# Side-chain swaps in an antibody Fv modelled against ribosomal protein eL31

The target was large ribosomal subunit protein eL31 (rpl31e) from Aeropyrum pernix.

Target sequence: MPSEGTWVYVVNLRRVYWGRRTRRAIRAVRMVREFVRRHTKADEVVIDNELNNYIWSRSREKPPARVKIIVSIREEEPEEGGERIRKAVVRLAGRKLRPGRYKG

Starting Fv, numbered sequentially along each chain: VH: QVQLQQSGPRLVRPSQTLSLTCAISGDSVSSDSAAWSWIRQSPSRGLEWLGRTYYRSDWYNDYAVSVKSRITVNPDTSRNQFTLQLNSVTPEDTALYYCARHDYDSFGYYFDYWGQGTLVTVSS VL: QSALTQPASVSGSPGQSITISCTGTSDDVGGWDYVTWYQQHPDKAPKVLLYEVSNRPSGVSSRFSGSKSGNTASLTISGLQAEDQADYHCSSYTYDSTWVFGGGTKLTVL

Predicted complex (target, then binder):
């Protein structure tokens, strides 16, 4: 995905239950971040606090098994100059949104 | 088709609790596609988002820092409504109070339906 | 004071174009593309005019357009009409998963 745009994904988080119980929510957030990097080639991934709170909702040991996300991709020039970076901003999606590309 | 109907007292004494109710038609307070907010408007501060409640397998709340210590927003699934409680009010809490919805199934993160507004005066 | 800065008032004559600015920070207007403009007539609830910086909901005239550069969003109203006389509010989602609003701009059509 080299262009800017907006995408909806469903991220399967079930594998976090295979590791240490006390780190499941941390790993779930990390898994979302890495999923977004792989699928969008983003240099920087910003996770909305609402999405983070949803993943932590019951405890750090019981993250949701699946999460639907909206990812907005844009290229930015850093304040200090340098190369343009590809930034992904990620928030919680509604249940009715179908996975796929919506803008860009 | 979504409509929000507000109710509650218009006059509250300082130090008391302000309580308002927002009844929902055309949607469910427990919809996992929406969230339910309280927003107020005053001449000195303009529009001010206070907090929300929403359901995604469980109930969640988010509150504005300015009121976080005094506010509670509760759903009532049996009556399909949600409420605002704001404790320890002062005259600075005098404002026009709105309830509002936002939709998780759209890409705009904005309030698409608003209640009619309830002017609450805090004075002795 | 409001978290987002808008001019207190703007005026224009019928047929002219005007622009209302909304300045925030890198944690809100600059950090998200969830900038919304609301139009509010006297004694009415705010109504969405533009969302996601520049998108018009169904039923909103193409005379309303929006843009953003850095931490500043702009609403432009072209071909001013008498019914455009209203208060205009900007809002932005924040990295704290909250909303902030501008102080509002009163538009007077001369």
């Amino acid at each position: 995905m080299p262009s800017e745009g907006t995408w909806v994904y469903v991220v399967n988080l079930r594998r976090v239950y295979w590791g240490r119980r006390t780190r499941r929510a941390i790993r779930a957030v990390r898994m979302v971040r890495e999923f977004v990097r792989r699928h969008t080639k983003a240099d920087e991934v910003v996770i909305d606090n609402e999405l983070n709170n949803y993943i932590w909702s019951r405890s750090r040991e019981k993250p949701p098994a699946r999460v639907k996300i909206i990812v907005s991709i844009r290229e930015e020039e850093p304040e200090e100059g340098g190369e343009r970076i590809r930034k992904a901003v990620v928030r919680l999606a509604g249940r009715k949104l179908r996975p796929g590309r919506y803008k860009g | 088709q979504v409509q929000l109907q507000q109710s509650g007292p218009r006059l509250v004494r300082p130090s008391q609790t302000l309580s308002l109710t927002c009844a929902i038609s055309g949607d469910s307070v427990s919809s996992d596609s929406a969230a339910w907010s309280w927003i107020r408007q005053s001449p000195s501060r303009g529009l001010e988002w206070l907090g929300r409640t929403y359901y995604r397998s469980d109930w969640y709340n988010d509150y504005a820092v300015s009121v976080k210590s005094r506010i509670t927003v509760n759903p009532d699934t049996s009556r399909n409504q949600f409420t605002l409680q704001l404790n320890s009010v002062t005259p600075e809490d005098t404002a026009l109070y709105y309830c509002a919805r936002h939709d998780y199934d759209s890409f705009g993160y904005y309030f698409d339906y608003w209640g009619q507004g309830t002017l609450v005066t805090v004075s002795s | 004071q409001s978290a987002l800065t808008q001019p207190a008032s703007v005026s224009g004559s019928p047929g002219q174009s005007i622009t209302i600015s909304c300045t925030g920070t890198s944690d809100d207007v600059g950090g998200w593309d969830y900038v919304t403009w609301y139009q509010q007539h006297p004694d009415k609830a705010p109504k969405v005019l533009l969302y996601e910086v520049s998108n018009r909901p169904s039923g909103v005239s193409s005379r309303f357009s929006g843009s953003k550069s850095g931490n500043t969003a702009s609403l432009t109203i072209s071909g001013l009409q008498a019914e455009d006389q209203a208060d205009y509010h900007c809002s932005s989602y924040t990295y704290d998963s909250t909303w902030v609003f501008g102080g509002g701009t009163k538009l007077t059509v001369l």

All structures and effects on binding were computed predictions, not measurements.

## The loops around target R91

Light Y34W, in CDR-L1, left predicted affinity essentially unchanged, and the starting design remained the parent sequence. The tyrosine had lain against target R91 and hydrogen-bonded to it. Tryptophan lost that bond but covered target V89 as well as R91, so added nonpolar contact may have offset the loss.

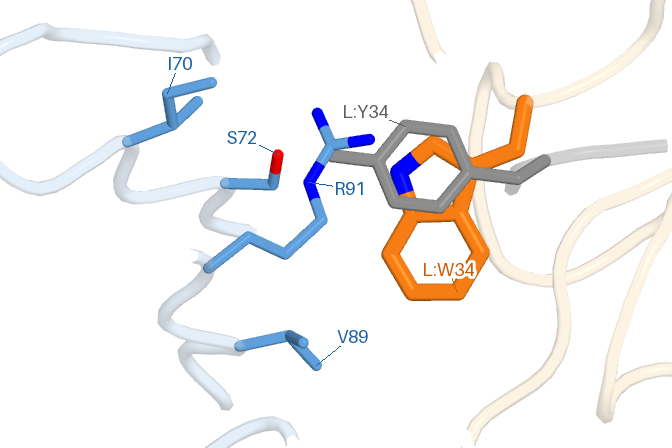
Light Y34W beside target I70, S72, V89 and R91, with the old side chain gray, the new one orange and target residues blue. Throughout, dashed lines are the polar contacts of just the one model drawn; a bond that most other predictions lack is treated as absent in the text.

A mutant combining heavy D105N and S106P in CDR-H3 with light D27S was predicted to bind about as well as the parent sequence and was not kept. Heavy D105 had hydrogen-bonded to the backbone of target R95 and K96, whereas the asparagine bonded through its own backbone to target R91, as heavy S106 had before. The proline settled against target I70, L97 and Y102, perhaps compensating for the looser hold on the target loop. Light position 27 made no stable contact in either form.

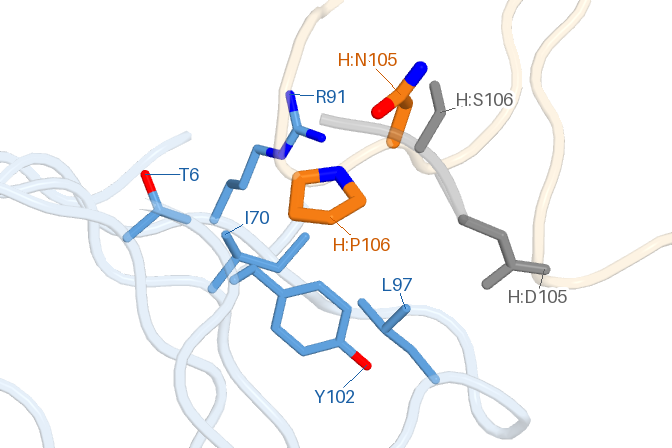
Heavy S106P and D105N with target T6, I70, R91, L97 and Y102, the old binder laid onto the new pose.

## The flanks of the interface

With heavy Y60F and light G31E together, predicted affinity fell sharply, and both swaps were discarded. Heavy Y60 in CDR-H2 had rested on target S57, while light G31 in CDR-L1 had grazed target R74 and V89. The mutant could not be placed reliably on the target, so its contacts offered no explanation. Removing a hydroxyl or crowding a glycine site with a charged side chain could each have contributed.

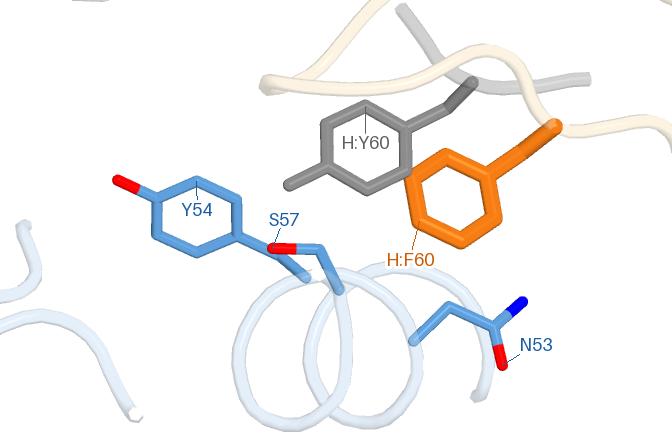
Heavy Y60F with target N53, Y54 and S57.

Light D27S with light E52Y was predicted to improve binding, and this mutant became the parent sequence. In CDR-L2, the glutamate had formed a salt bridge with target K103. Tyrosine instead lay against target K103 and T6 and hydrogen-bonded to T6 and S72. A ring tipped with a hydroxyl plausibly suited these small polar strand residues. Light position 27 again had no lasting contact, making the tyrosine the likelier cause, although neither swap was tested alone.

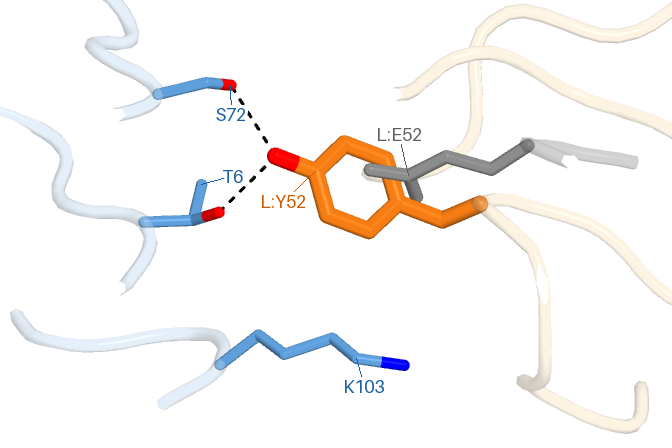
Light E52Y with target T6, S72 and K103.

## The heavy chain along the target helix

Heavy D58K, heavy H102Y and light D96S together had no appreciable effect on predicted affinity and were not carried forward. Heavy position 102 in CDR-H3, previously without a stable contact, gained a hydrogen bond to target E50, while heavy Y109 lost its bond to the same residue. One donor may simply have replaced another. Heavy K58 only brushed target S57, and light S96 lost the aspartate's faint contact with target N49.

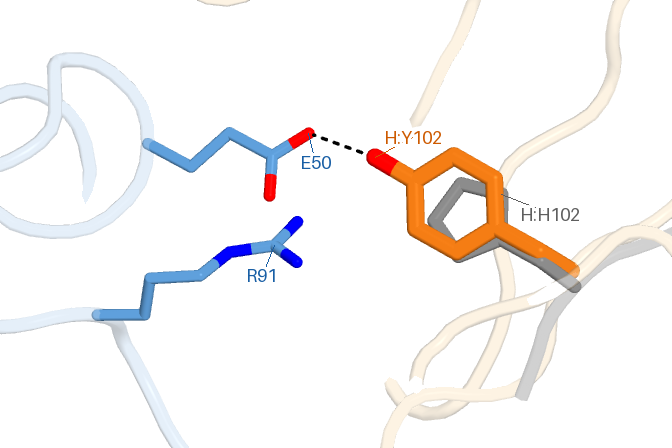
Heavy H102Y with target E50 and R91.

Predicted binding also held level when heavy R56Y accompanied heavy D58K and light D96S, so the parent sequence stood. The CDR-H2 tyrosine retained the arginine's contacts with target Y54 and L92, reached R95 and hydrogen-bonded to the A93 backbone. Heavy K58 bonded to the backbone of target S57, and light S96 stayed marginal. Losses nearby, including the contact between heavy Y54 and target E50, may have cancelled these gains.

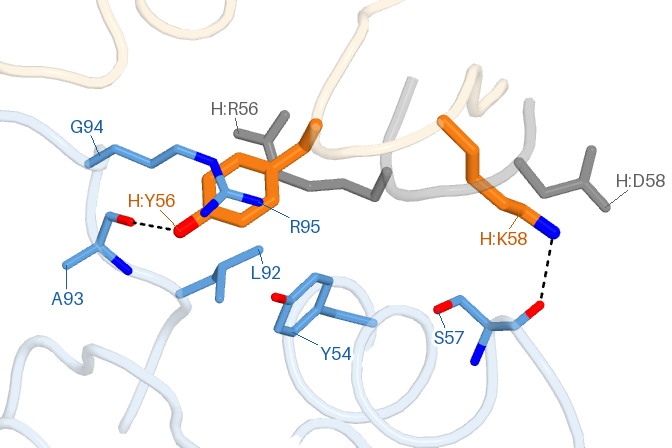
Heavy R56Y and D58K with target Y54, S57, L92, A93, G94 and R95.

## CDR-H3 and the neighbouring light-chain loops

The single swap heavy D105W was predicted to impair binding and was dropped. Aspartate had hydrogen-bonded to the backbone of target R95 and K96. Tryptophan spread over target G94, R95 and K96 without those bonds, and heavy R52 lost its salt bridge to target E50, although heavy R56 gained one. The exposed backbone of this target loop appeared to favor a small hydrogen-bond acceptor over a bulky ring.

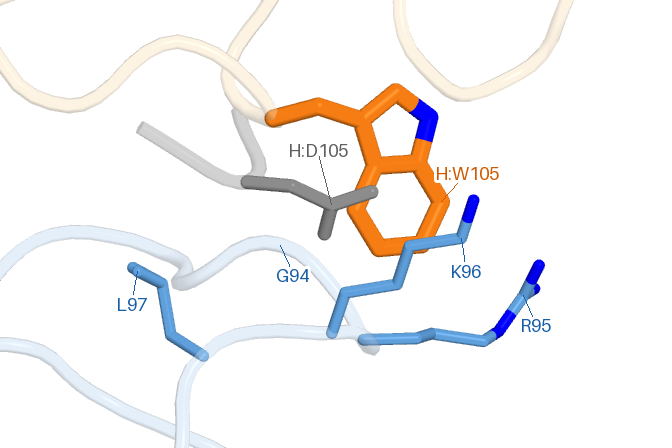
Heavy D105W with target G94, R95, K96 and L97.

Heavy S106L made little difference to predicted affinity and was not retained. Serine had scarcely reached target R91 and L97, whereas leucine nestled against the largely nonpolar patch of target T6, I70, L97 and Y102. However, heavy Y104 and D105 lost their hydrogen bonds to the backbone of target G94 and K96, respectively. As in the proline mutant, filling this patch from heavy position 106 seemed to come at the expense of neighbouring bonds.

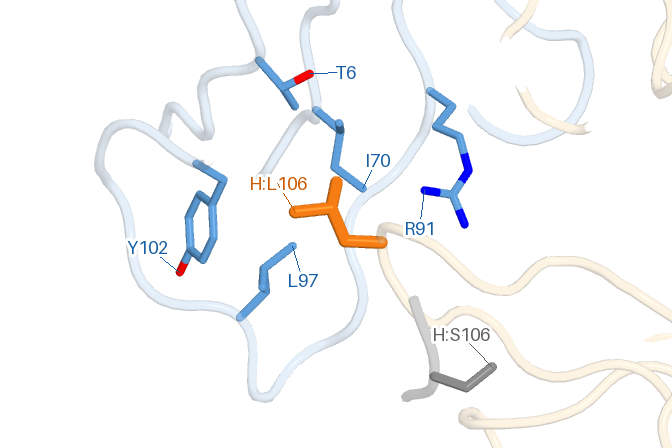
Heavy S106L with target T6, I70, R91, L97 and Y102, the old binder laid onto the new pose.

Predicted affinity rose with heavy Y109W, which joined the parent sequence. Tyrosine had leaned on target R91 and hydrogen-bonded to target E50. Tryptophan kept only the R91 contact, so the contacts alone did not explain the gain. The broader, electron-rich indole may have been a better partner for the flat, positively charged end of the arginine.

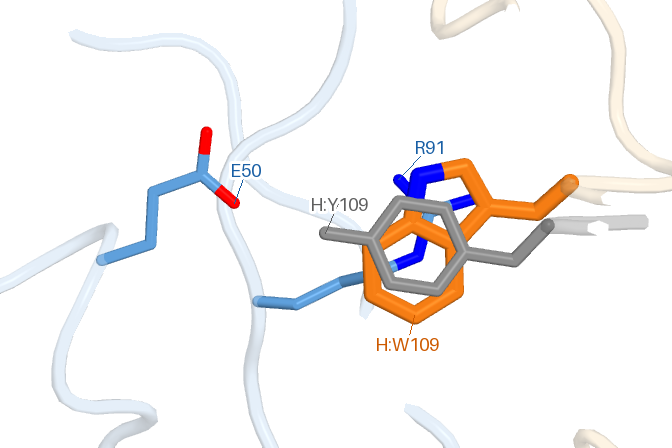
Heavy Y109W with target E50 and R91.

The reverse swap, heavy W109Y, combined with light T36L and D96S, lowered predicted affinity and was rejected. Tyrosine regained its bond to target E50 and remained against R91. Light position 36 had no stable target contact before or after, and light position 96 still only skimmed target N49. The result agreed with a preference for tryptophan, although the light-chain swaps could also have mattered.

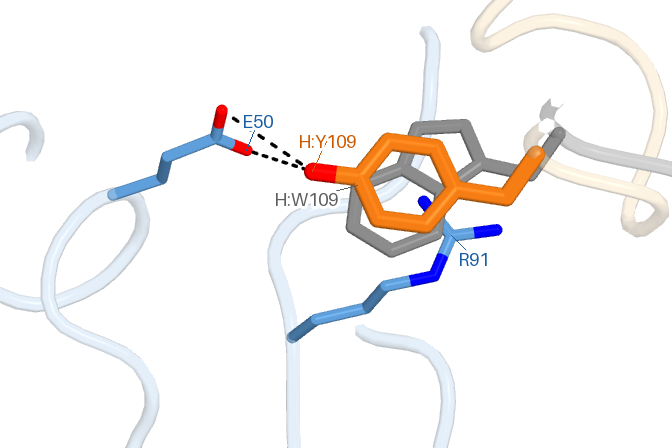
Heavy W109Y with target E50 and R91.

Light W32Y with light D96S was predicted to impair binding, leaving the parent sequence in place. The CDR-L1 tryptophan had spanned target D48, V89 and R91. Of these, tyrosine kept only V89, while its backbone took over a hydrogen bond to target R74 from light G31. Light S96 remained peripheral, so the smaller ring's reduced coverage was the more probable cause, though it was not isolated.

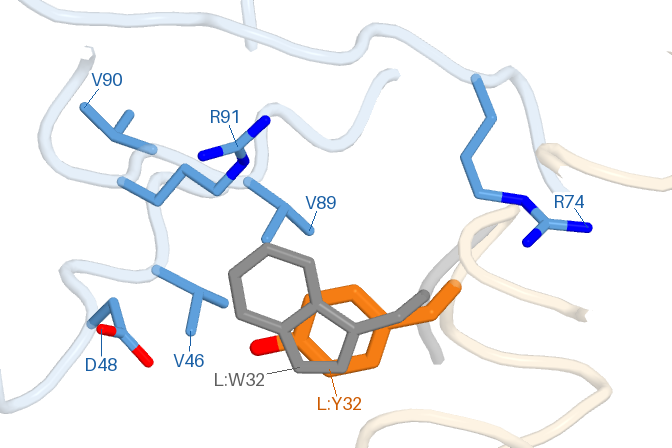
Light W32Y with target V46, D48, R74, V89, V90 and R91.

When heavy S106E was combined with the reversions heavy W109Y and light Y52E, predicted affinity fell steeply, and the mutant was set aside. Light E52 recovered its salt bridge to target K103 but gave up the bonds to T6 and S72, and heavy Y109 again bonded to target E50. Heavy E106 bonded to target R91 through its backbone, while heavy Y104 lost its bond to target G94. Undoing earlier swaps and placing a charge near the nonpolar patch may both have hurt, but their shares could not be separated.

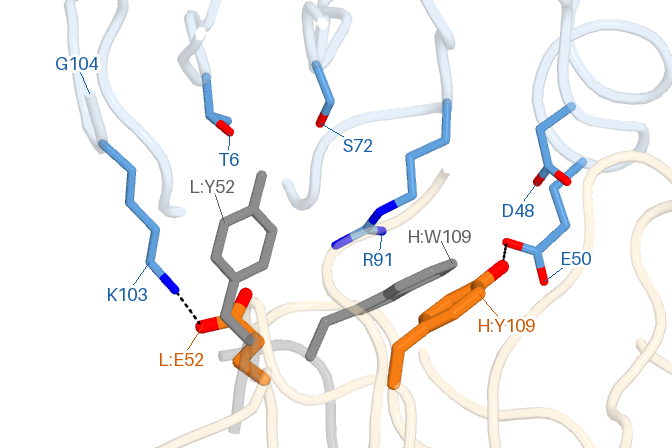
Light Y52E and heavy W109Y with target T6, D48, E50, S72, R91, K103 and G104.

## The heavy-chain rim

Heavy S31E, D58K and H102Q together raised predicted affinity slightly, and all entered the parent sequence. Heavy positions 31, in CDR-H1, and 102 had no persistent target contact in either form, and heavy position 58 stayed at the fringe of target S57. The contacts did not account for this small gain.

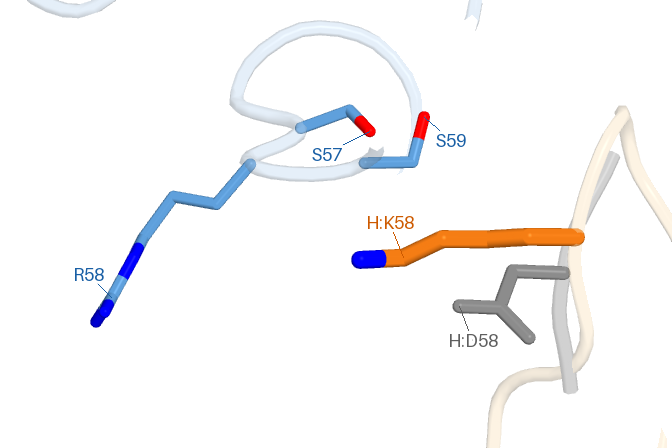
Heavy D58K with target S57, R58 and S59.

The CDR-H2 pair heavy R52Q and K58T was predicted to impair binding and was not adopted. Glutamine hydrogen-bonded to target E50, which the arginine by then only grazed, and threonine, like lysine, hardly met target S57. Despite a new salt bridge between heavy E31 and target K96, heavy Y104 no longer rested against target E50, nor heavy F107 against target I70. Those losses, or the removal of positive charge near target E50, may have outweighed the new bonds.

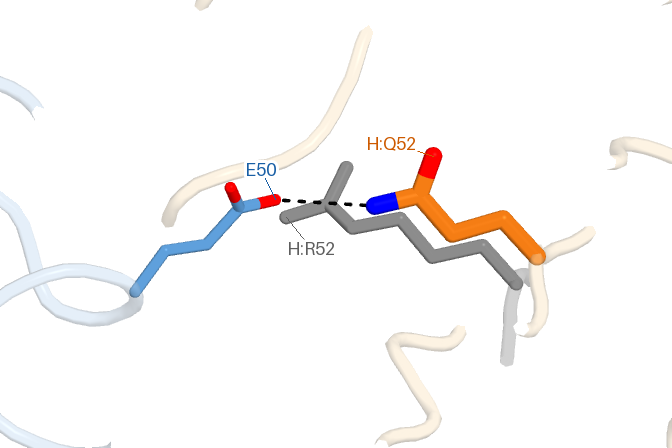
Heavy R52Q with target E50.

A mutant carrying heavy E31S, heavy R56Y and light D96S showed a slight fall in predicted affinity and was not kept. Where arginine had touched target L92, tyrosine also reached Y54 and R95 and bonded to the A93 backbone, but heavy F107 lost contact with target I70. Neither new serine engaged the target steadily. Once again, a mutant with wider contact at heavy position 56 brought no predicted benefit.

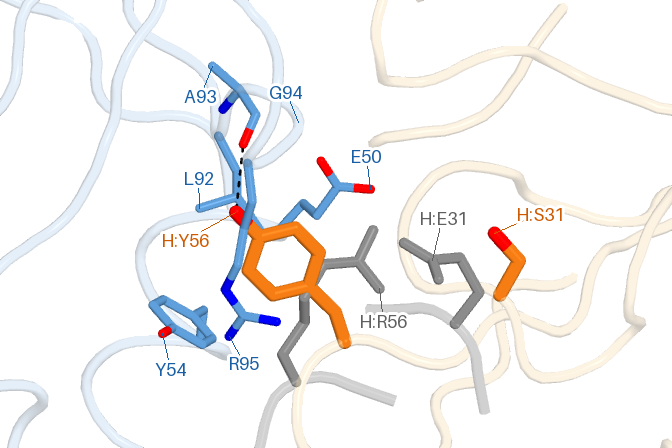
Heavy R56Y and E31S with target E50, Y54, L92, A93, G94 and R95.

## The interface as a whole

The best design carried heavy S31E, D58K, H102Q and Y109W with light D27S and E52Y. Its predicted binding was far better than that of the starting Fv, and its interface was modelled with moderate confidence.

Final sequence: VH: QVQLQQSGPRLVRPSQTLSLTCAISGDSVSEDSAAWSWIRQSPSRGLEWLGRTYYRSKWYNDYAVSVKSRITVNPDTSRNQFTLQLNSVTPEDTALYYCARQDYDSFGWYFDYWGQGTLVTVSS VL: QSALTQPASVSGSPGQSITISCTGTSSDVGGWDYVTWYQQHPDKAPKVLLYYVSNRPSGVSSRFSGSKSGNTASLTISGLQAEDQADYHCSSYTYDSTWVFGGGTKLTVL

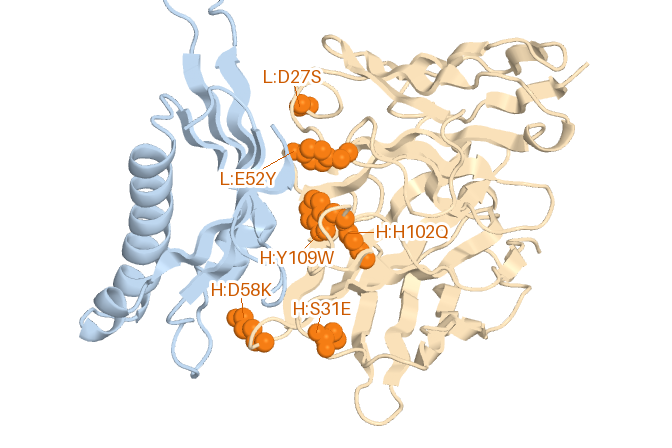
The final complex, with the target pale blue, the binder pale orange and side chains that differ from the start as orange spheres.

The predictions favored broad aromatic side chains over the target's strands. The clearest case was tryptophan at heavy 109 against target R91. Combined swaps also supported tryptophan at light 32 across target D48, V89 and R91, and tyrosine at light 52 beside target T6, S72 and K103. Heavy F107, never varied, covered target T6, I70 and Y102.

Polar contacts surrounded these rings. Heavy D105 held the backbone of target R95 and K96, where a small polar residue was preferred to tryptophan. Among untested positions, heavy Y104 bonded to target E50 and G94, light Y93 and S97 bonded to target D48, and heavy D32 and light D33 paired with target R95 and R74, respectively.

The predictions disfavored bulk at heavy 105, as well as mutants that shrank light W32 or heavy W109, or removed the positive charges at heavy 52 and 58 together. The combinations most to avoid were heavy Y60F with light G31E, and glutamates at heavy 106 and light 52 with tyrosine at heavy 109. Extra contact from heavy 56, 102 or 106 came with losses elsewhere and no net gain, so the predictions favored enlarging aromatic coverage where the CDR-H3 bonds to the target backbone stayed intact.